User: The target is a NodB homology domain-containing protein.

Target sequence: MVPVLTKVPTEQKVVFVTIDDGAIKRDSDLALLEKNGIKASLFLAHNFIAGSSDFYRKYTAAGHLIENHTMTHNLDFIHLSYEQQKAEICGMADFEEQQFGRRPVFFRPPGGPYTMAIRKAVAECGMKAIVDWETKANAGGMDYQVGAGLRPGDIVLMHFRTEFPDDLAAFLKAQKAAGLKVVLLEDYLATP

Starting minibinder: MVVEPLYIFKGNIATIETVEIDPKTKTYKILKKETEPFNPDTDVIEPGPGLPIDIEDLFKLLKK

Predicted complex (target, then binder):
């Protein structure tokens, strides 16, 4: 079974940006990340990005990394059969390798919930961890499950929604207030 | 030093270890240990505080 991370235990003043889904595609979102010097882990779903691989190759060329968010983004994923769960995870991993030349190392379940069976399926499909969160930028603000600000090692959830510029602005304010540097999760962790 | 709840699932028991961790030296001290019932076949885990990872696997993920 793979481990699950909702934050990285560290005293180093770092924070990790993670962005889900991929249904809304705007060049201005990529430009906004570049303007602010942010590289993110992108948990993308096959059905949101199929036929748009050239658009997301702009992200990989800019140093972002694509991770696994299933084939269909079924919000009832935890209730699928084990074989259906495995097909959702492994199928997306295969698609990412075919389209972007890289197999994902992290998985994020649709909506975030998981079971012990899902942890096993993620391992069988070759990923190293489930990556969830304790903090998100949403609706133009920050949501903290613990405390009232960003902490060293926080994994921050965002989405490529119409509100993304406002969410990123809220994050940048919180990042500055906490004195944290954005780094890629995949660069910070030992992922062979 | 950082303090984290680590969750270890074994059979029908979840063990919660509150661990004081030095990520740089990869050393630790268990401050508190609690158990609660857990059904590995039916229980759903939501995103939240507490890491489903044992300390040795956590140290493997952390770079020196």
């Amino acid at each position: 079974m793979v481990p699950v991370l909702t934050k990285v235990p560290t005293e180093q003043k770092v924070v990790f940006v993670t962005i889900d889904d991929g249904a809304i595609k705007r060049d201005s979102d990529l430009a906004l990340l570049e303007k602010n010097g942010i590289k993110a882990s992108l948990f993308l779903a096959h059905n949101f990005i199929a036929g748009s691989s050239d658009f997301y190759r702009k992200y990989t060329a800019a140093g972002h990394l694509i991770e696994n968010h299933t084939m269909t983004h079924n919000l009832d994923f935890i209730h699928l059969s084990y074989e259906q769960q495995k097909a959702e995870i492994c199928g997306m991993a295969d698609f990412e390798e075919q389209q972007f030349g890289r197999r994902p190392v992290f998985f994020r379940p649709p909506g975030g919930p998981y079971t012990m069976a899902i942890r096993k399926a993620v391992a069988e499909c070759g990923m190293k961890a489930i990556v969830d969160w304790e903090t998100k930028a949403n609706a133009g603000g920050m949501d903290y499950q613990v405390g009232a600000g960003l902490r060293p090692g926080d994994i921050v959830l965002m989405h490529f929604r119409t509100e993304f510029p406002d969410d990123l602005a809220a994050f940048l304010k919180a990042q500055k207030a906490a004195g944290l540097k954005v780094v890629l999760l995949e660069d910070y962790l030992a992922t062979p | 030093m950082v303090v984290e709840p680590l969750y270890i699932f074994k059979g029908n028991i979840a063990t919660i270890e509150t661990v004081e961790i030095d990520p740089k030296t990869k050393t630790y001290k268990i401050l508190k240990k609690e158990t609660e019932p857990f059904n590995p076949d039916t229980d759903v885990i939501e995103p939240g505080p507490g890491l489903p990872i044992d300390i040795e696997d956590l140290f493997k993920l952390l770079k020196k």

All structures and effects here come from computational prediction, not measurement.

The first mutant has arginine in place of Pro23, which rests on target Thr10, and tryptophan in place of Phe38, which rests on target Met116. Should these go into affinity maturation?

Model: No; they are predicted to weaken binding. Arg23 hydrogen-bonds to target Thr10 and Tyr188, and Trp38 still meets Met116. These contacts don't explain the loss, and neither mutation can be singled out.

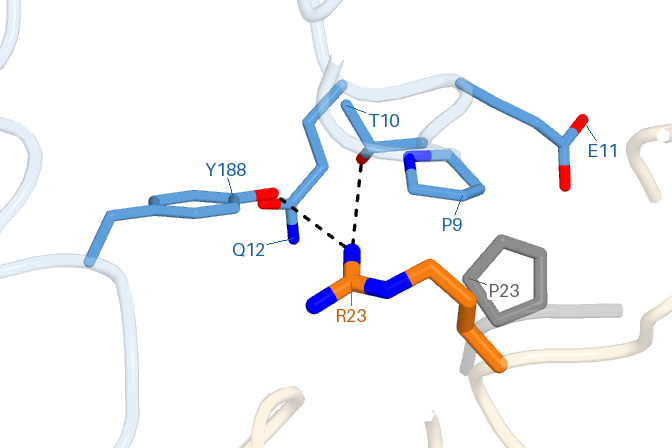
Arginine in place of Pro23 near target Thr10 and Tyr188, with the old side chain gray, the new one orange and target residues blue. The close-ups each come from a single predicted structure, whose polar contacts are dashed; a bond that most other predictions lack is treated as absent in the text.

User: Binder Leu51 lies against target Leu5, Thr6 and Pro9, and binder Ile53 against Pro3. What would you expect from histidine in place of Leu51 with valine in place of Ile53?

Model: Probably weaker binding. Val53 keeps its contact, while His51 hydrogen-bonds to the backbone of target Lys7 but leaves Leu5 and Pro9. Lost hydrophobic packing may be the cost, though the mutations come together.

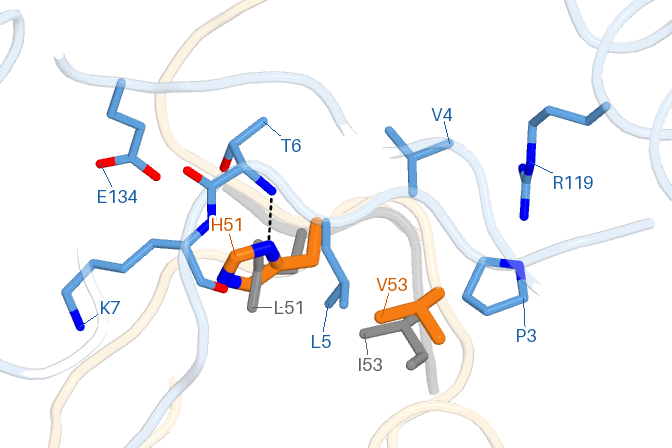
Histidine in place of Leu51 and valine in place of Ile53, beside target Pro3 through Lys7.

User: Binder Glu46 grazes target Pro113, and the backbone of binder Gly48 hydrogen-bonds to Thr6. What consequence does methionine in place of Glu46, plus leucine in place of Gly48, have?

Model: Predicted binding becomes much weaker. The mutant has no reliable docked position, so there are no contacts to explain why.

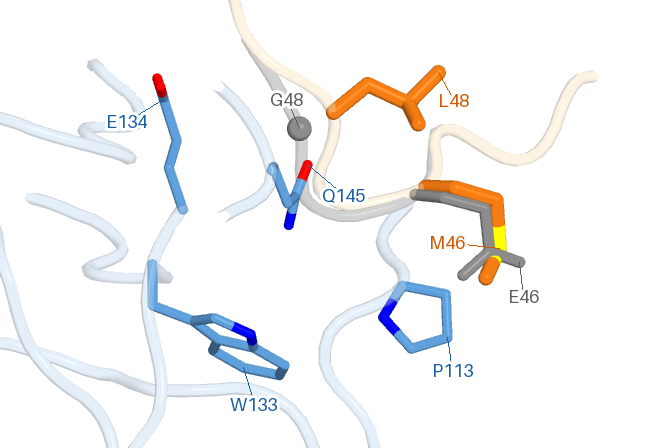
Methionine in place of Glu46 and leucine in place of Gly48, with target Pro113, Trp133 and Gln145.

User: Should tryptophan in place of Val2, a strand residue touching target Pro9, go forward?

Model: No; it is expected to undermine binding severely. The ring reaches target Pro9, Thr10 and Glu11, but binder Pro23 loses Thr10. Its bulk may crowd out that neighbor.

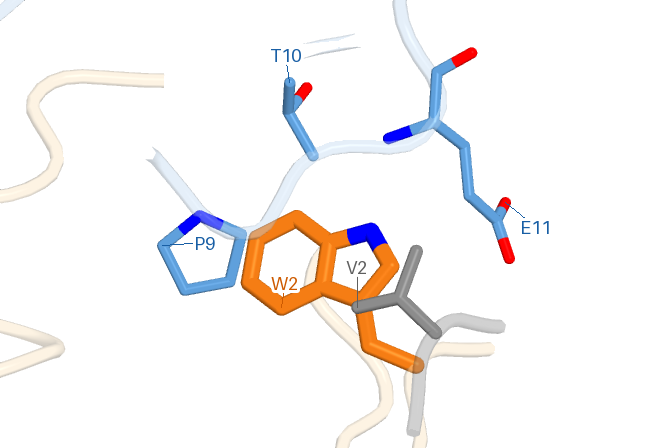
Tryptophan in place of Val2, by target Pro9, Thr10 and Glu11.

User: In a binder loop, Pro47 sits against target Gly112, Asp132 and Trp133. What would glutamate in place of Pro47 do?

Model: Probably weaken binding greatly. Glu47 gives up all three contacts and only brushes target Gln145, while the loop loses hydrogen bonds to Thr6 and Arg119. A long acidic side chain likely fits poorly near the target's acidic Asp132 and Glu134.

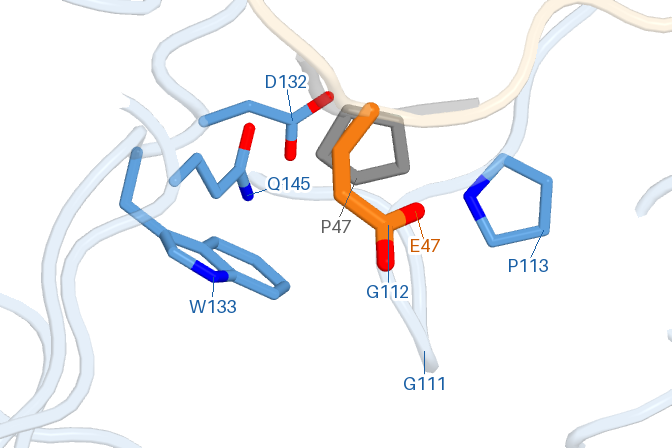
Glutamate in place of Pro47, near target Gly112, Asp132, Trp133 and Gln145.

User: What is the consequence of aspartate in place of Pro23, the loop residue on target Thr10?

Model: Predicted binding becomes stronger, making this the parent sequence. Asp23 hydrogen-bonds to target Thr10 and the backbone of Glu11. In this setting, those bonds may outweigh repulsion from Glu11's side chain.

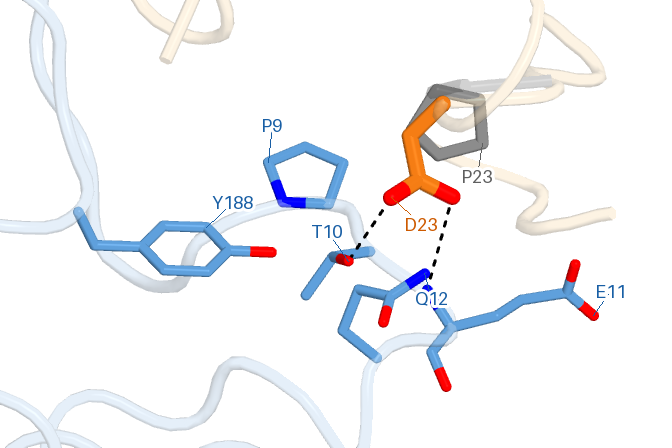
Aspartate in place of Pro23, beside target Thr10 and Glu11.

User: Leu61, in the binder's helix, shares a backbone hydrogen bond with target Ala190. Is isoleucine in place of Leu61 worth including?

Model: It is optional; modelled binding seems unaffected, so the parent sequence stands. Ile61 keeps the bond and touches target Leu189, suggesting either hydrophobic shape fits.

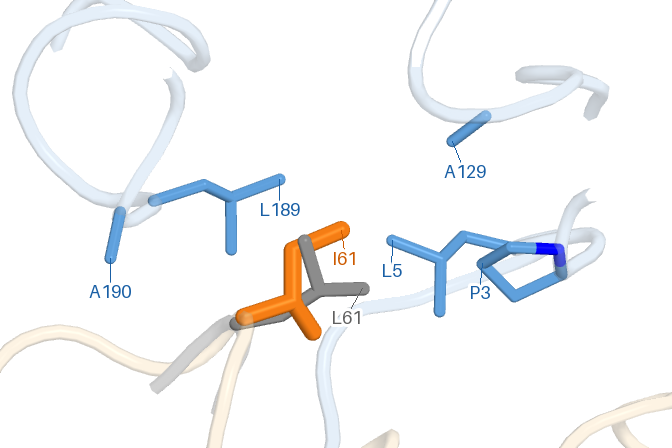
Isoleucine in place of Leu61, near target Leu5, Leu189 and Ala190.

User: Binder Val3 has no lasting target contact. Binder Pro52 lies against target Val4, pairs with its backbone and hydrogen-bonds to Arg119. What do you expect from isoleucine in place of Val3 with valine in place of Pro52?

Model: Probably much stronger binding, and both join the parent sequence. Ile3 stays off the target, and Val52 keeps both Val4 interactions but loses Arg119. Elsewhere, binder Ile21 gains target Pro9 and binder Pro47 gains Pro113. Valine may suit the strand-like backbone pairing better than proline, but the contacts don't account for so large a gain or show which mutation earns it.

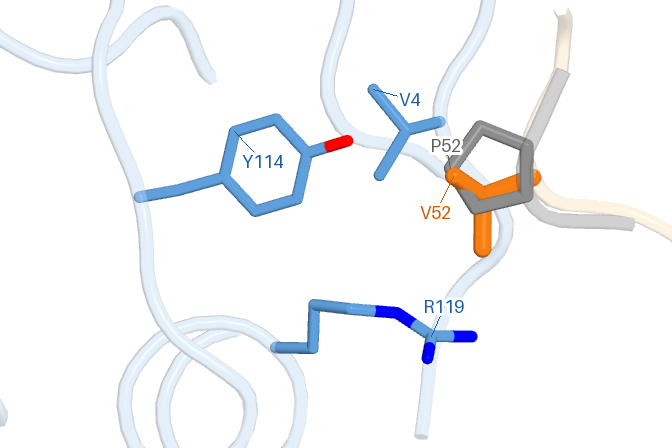
Valine in place of Pro52, with target Val4, Tyr114 and Arg119.

User: Binder Asp43 skims target Tyr114 and Thr115, while binder Leu61 now touches Leu5 besides bonding to Ala190. What follows from threonine in place of Asp43 and glycine in place of Leu61?

Model: Computed binding becomes much weaker. Thr43 remains peripheral, while Gly61 loses both the packing and the backbone bond. Glycine has no side chain to pack and tends to loosen helices, so it is the likelier cause, though it isn't tested alone.

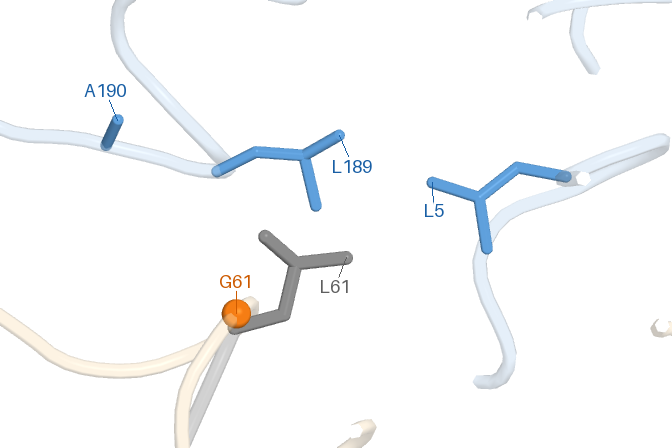
Glycine in place of Leu61, near target Leu5, Leu189 and Ala190.

User: Should serine in place of Pro47, which now contacts target Gly112, Pro113, Asp132 and Trp133, go into affinity maturation?

Model: Optional; predicted binding holds level, and the parent sequence keeps proline. Ser47 stays against target Asp132 and Trp133 and hydrogen-bonds to the latter's backbone. Given the glutamate result, being small and uncharged seems to matter more than having a ring.

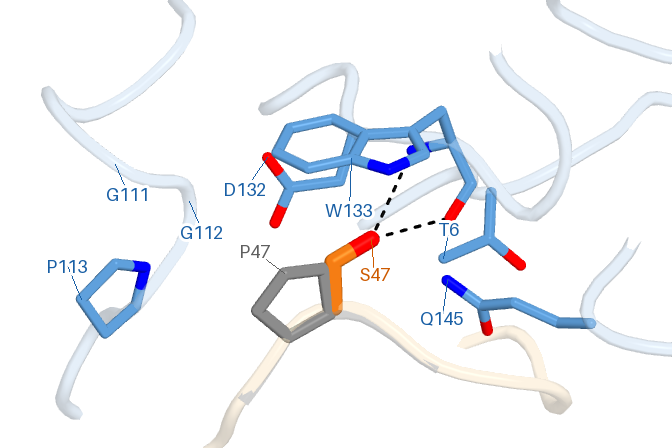
Serine in place of Pro47, among target Gly112, Pro113, Asp132 and Trp133.

User: Binder Ile45 pairs with the backbone of target Tyr114 and lies against Tyr114 and Met116. Binder Gly48 now only grazes Thr6, Trp133, Glu134 and Gln145. What would valine in place of Ile45 and glutamine in place of Gly48 do?

Model: Probably nothing, so neither is kept. Val45 retains target Tyr114 but not Met116, and Gln48 makes only glancing contacts. Position 48 evidently need not be glycine.

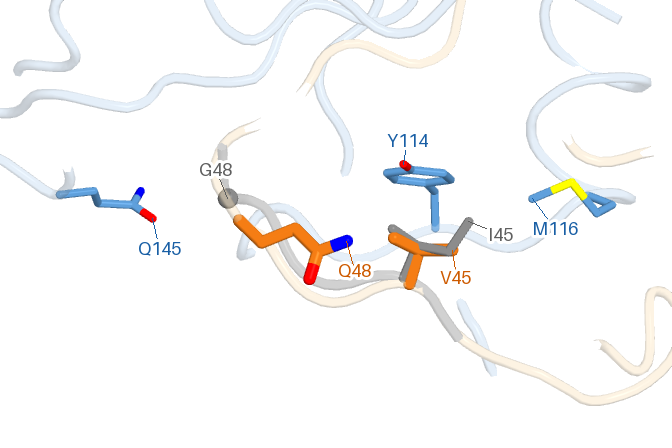
Valine in place of Ile45 and glutamine in place of Gly48, with target Tyr114, Met116 and Gln145.

User: What consequence does phenylalanine in place of Met1 have, given its backbone hydrogen bond to target Glu11?

Model: None; predicted binding is about the same, and methionine stays. Phe1 makes the same bond, which presumably depends little on the side chain.

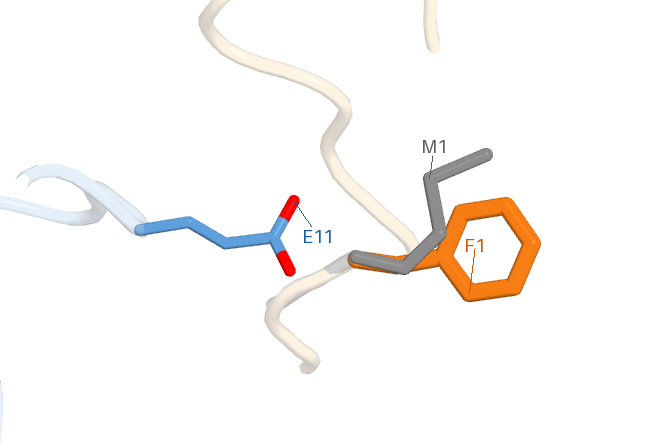
Phenylalanine in place of Met1, beside target Glu11.

User: Binder Asp23 hydrogen-bonds to target Thr10 and Glu11. Should proline in place of Asp23, a reversion, go forward?

Model: Optional; computed binding hardly moves, and aspartate stays. Pro23 trades the hydrogen bonds for packing against target Pro9 and Thr10, and removes a negative charge near Glu11. Aspartate's earlier advantage therefore seems to depend on the surrounding sequence.

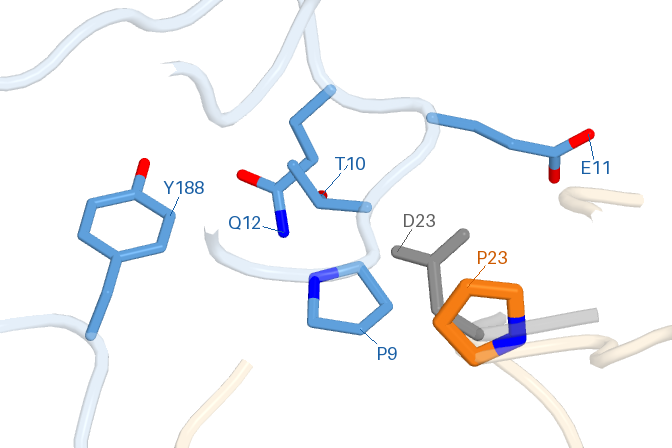
Proline in place of Asp23, by target Pro9, Thr10 and Glu11.

User: What do you expect from valine in place of Ile45 alone, at the contact with target Tyr114 and Met116?

Model: Probably no change in binding, so isoleucine remains. Val45 again holds the backbone bond and packing with Tyr114, while binder Pro40 picks up Met116. Isoleucine's extra reach appears dispensable.

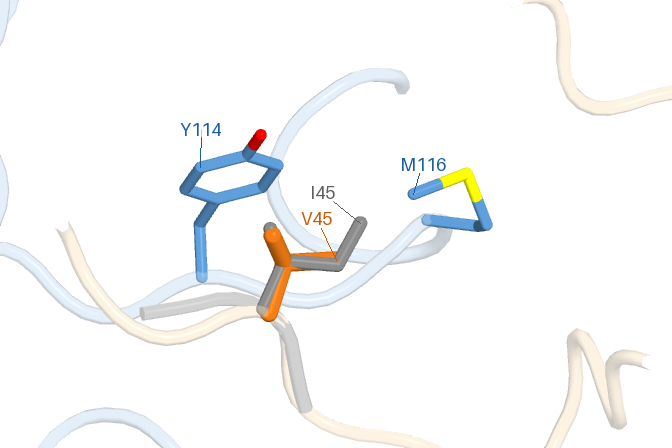
Valine in place of Ile45, next to target Tyr114 and Met116.

User: Binder Phe38 rests on target Met116, and binder Lys60 just brushes Ala190. What follows from leucine in place of Phe38 with glutamate in place of Lys60?

Model: Predicted binding becomes much weaker. Leu38 has no stable target contact, and Glu60 stays marginal. Losing the aromatic ring against methionine may matter, but so may the charge reversal.

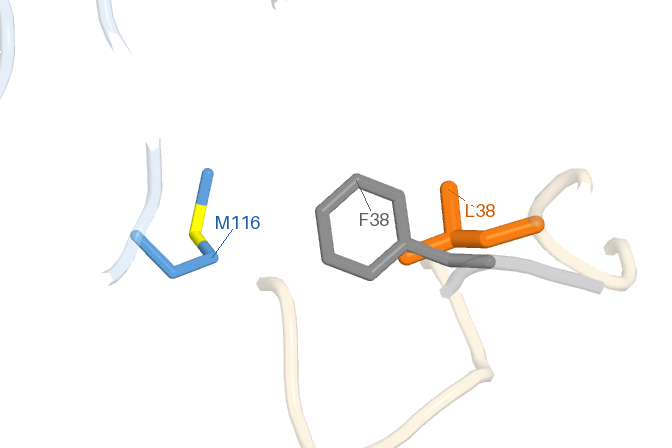
Leucine in place of Phe38, near target Met116.

User: Should tyrosine in place of Asp23, which bonds to target Thr10 and Glu11, go forward together with methionine in place of Phe38, which touches target Met116?

Model: No; the pair is expected to weaken binding. Tyr23 spreads over target Pro9 through Glu11 and hydrogen-bonds to Pro9's backbone, while Met38 keeps Met116. However, binder Val2 loses Pro9 and binder Glu4 no longer packs against Lys7. Tyrosine may crowd that strand, although methionine could share the blame.

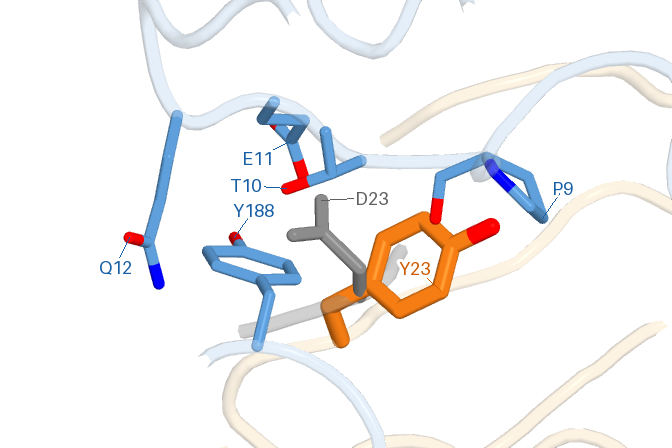
Tyrosine in place of Asp23, by target Pro9, Thr10 and Glu11.

User: What would arginine in place of Lys63, which lies along target Leu189 and Ala190, do to binding?

Model: Probably nothing, and lysine stays. Arg63 only skims Ala190, but binder Lys64 takes over both contacts, which may compensate.

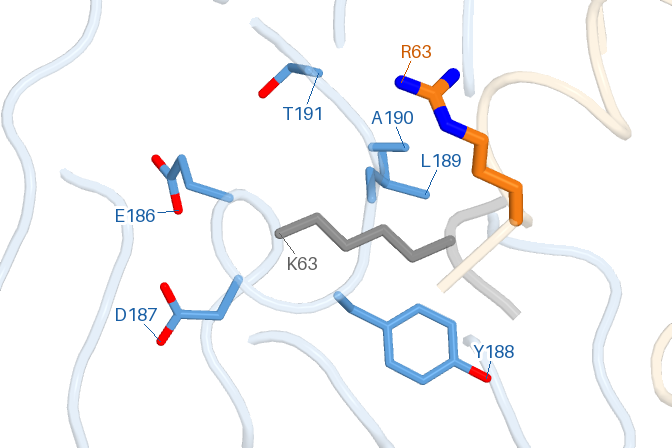
Arginine in place of Lys63, near target Leu189 and Ala190.

User: Which design comes out best, and what does this target want?

Model: The best has isoleucine in place of Val3, aspartate in place of Pro23 and valine in place of Pro52. It is predicted, with a confidently modelled interface, to bind much more strongly than the start.

Final sequence: MVIEPLYIFKGNIATIETVEIDDKTKTYKILKKETEPFNPDTDVIEPGPGLVIDIEDLFKLLKK

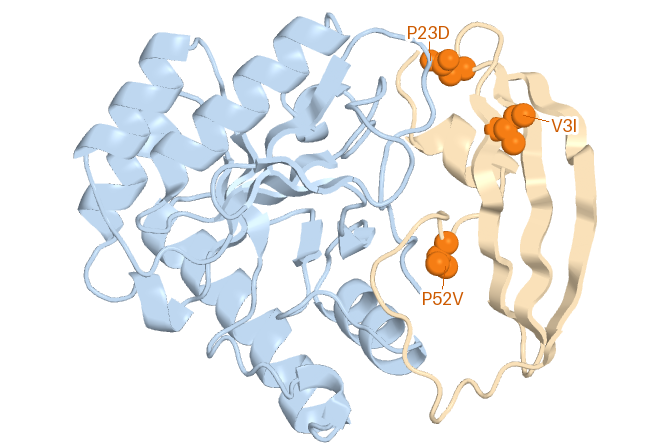
The final complex, with the target pale blue, the binder pale orange and side chains differing from the start as orange spheres.

The predictions favor backbone hydrogen bonds supported by medium-sized hydrophobic side chains. Binder position 52 pairs with target Val4, and valine there, together with Ile3, gives the largest gain. Binder position 45 pairs with target Tyr114 and takes isoleucine or valine. Binder position 61 pairs with target Ala190 and takes leucine or isoleucine.

Around target Pro9 through Glu11, they favor compact residues: valine at binder position 2 and aspartate or proline at 23. Binder position 47 suits a small, uncharged residue against target Asp132 and Trp133. Binder Leu51, on target Leu5 and Pro9, and binder Phe38, on Met116, are best kept, though they are only ever changed in pairs. Binder positions 1 and 63 tolerate the substitutions tried.

The clearest things to avoid are tryptophan at binder position 2 and glutamate at 47. Glycine at 61, large residues at 23 and methionine at 46 with leucine at 48 are also suspect, on evidence from double mutants alone.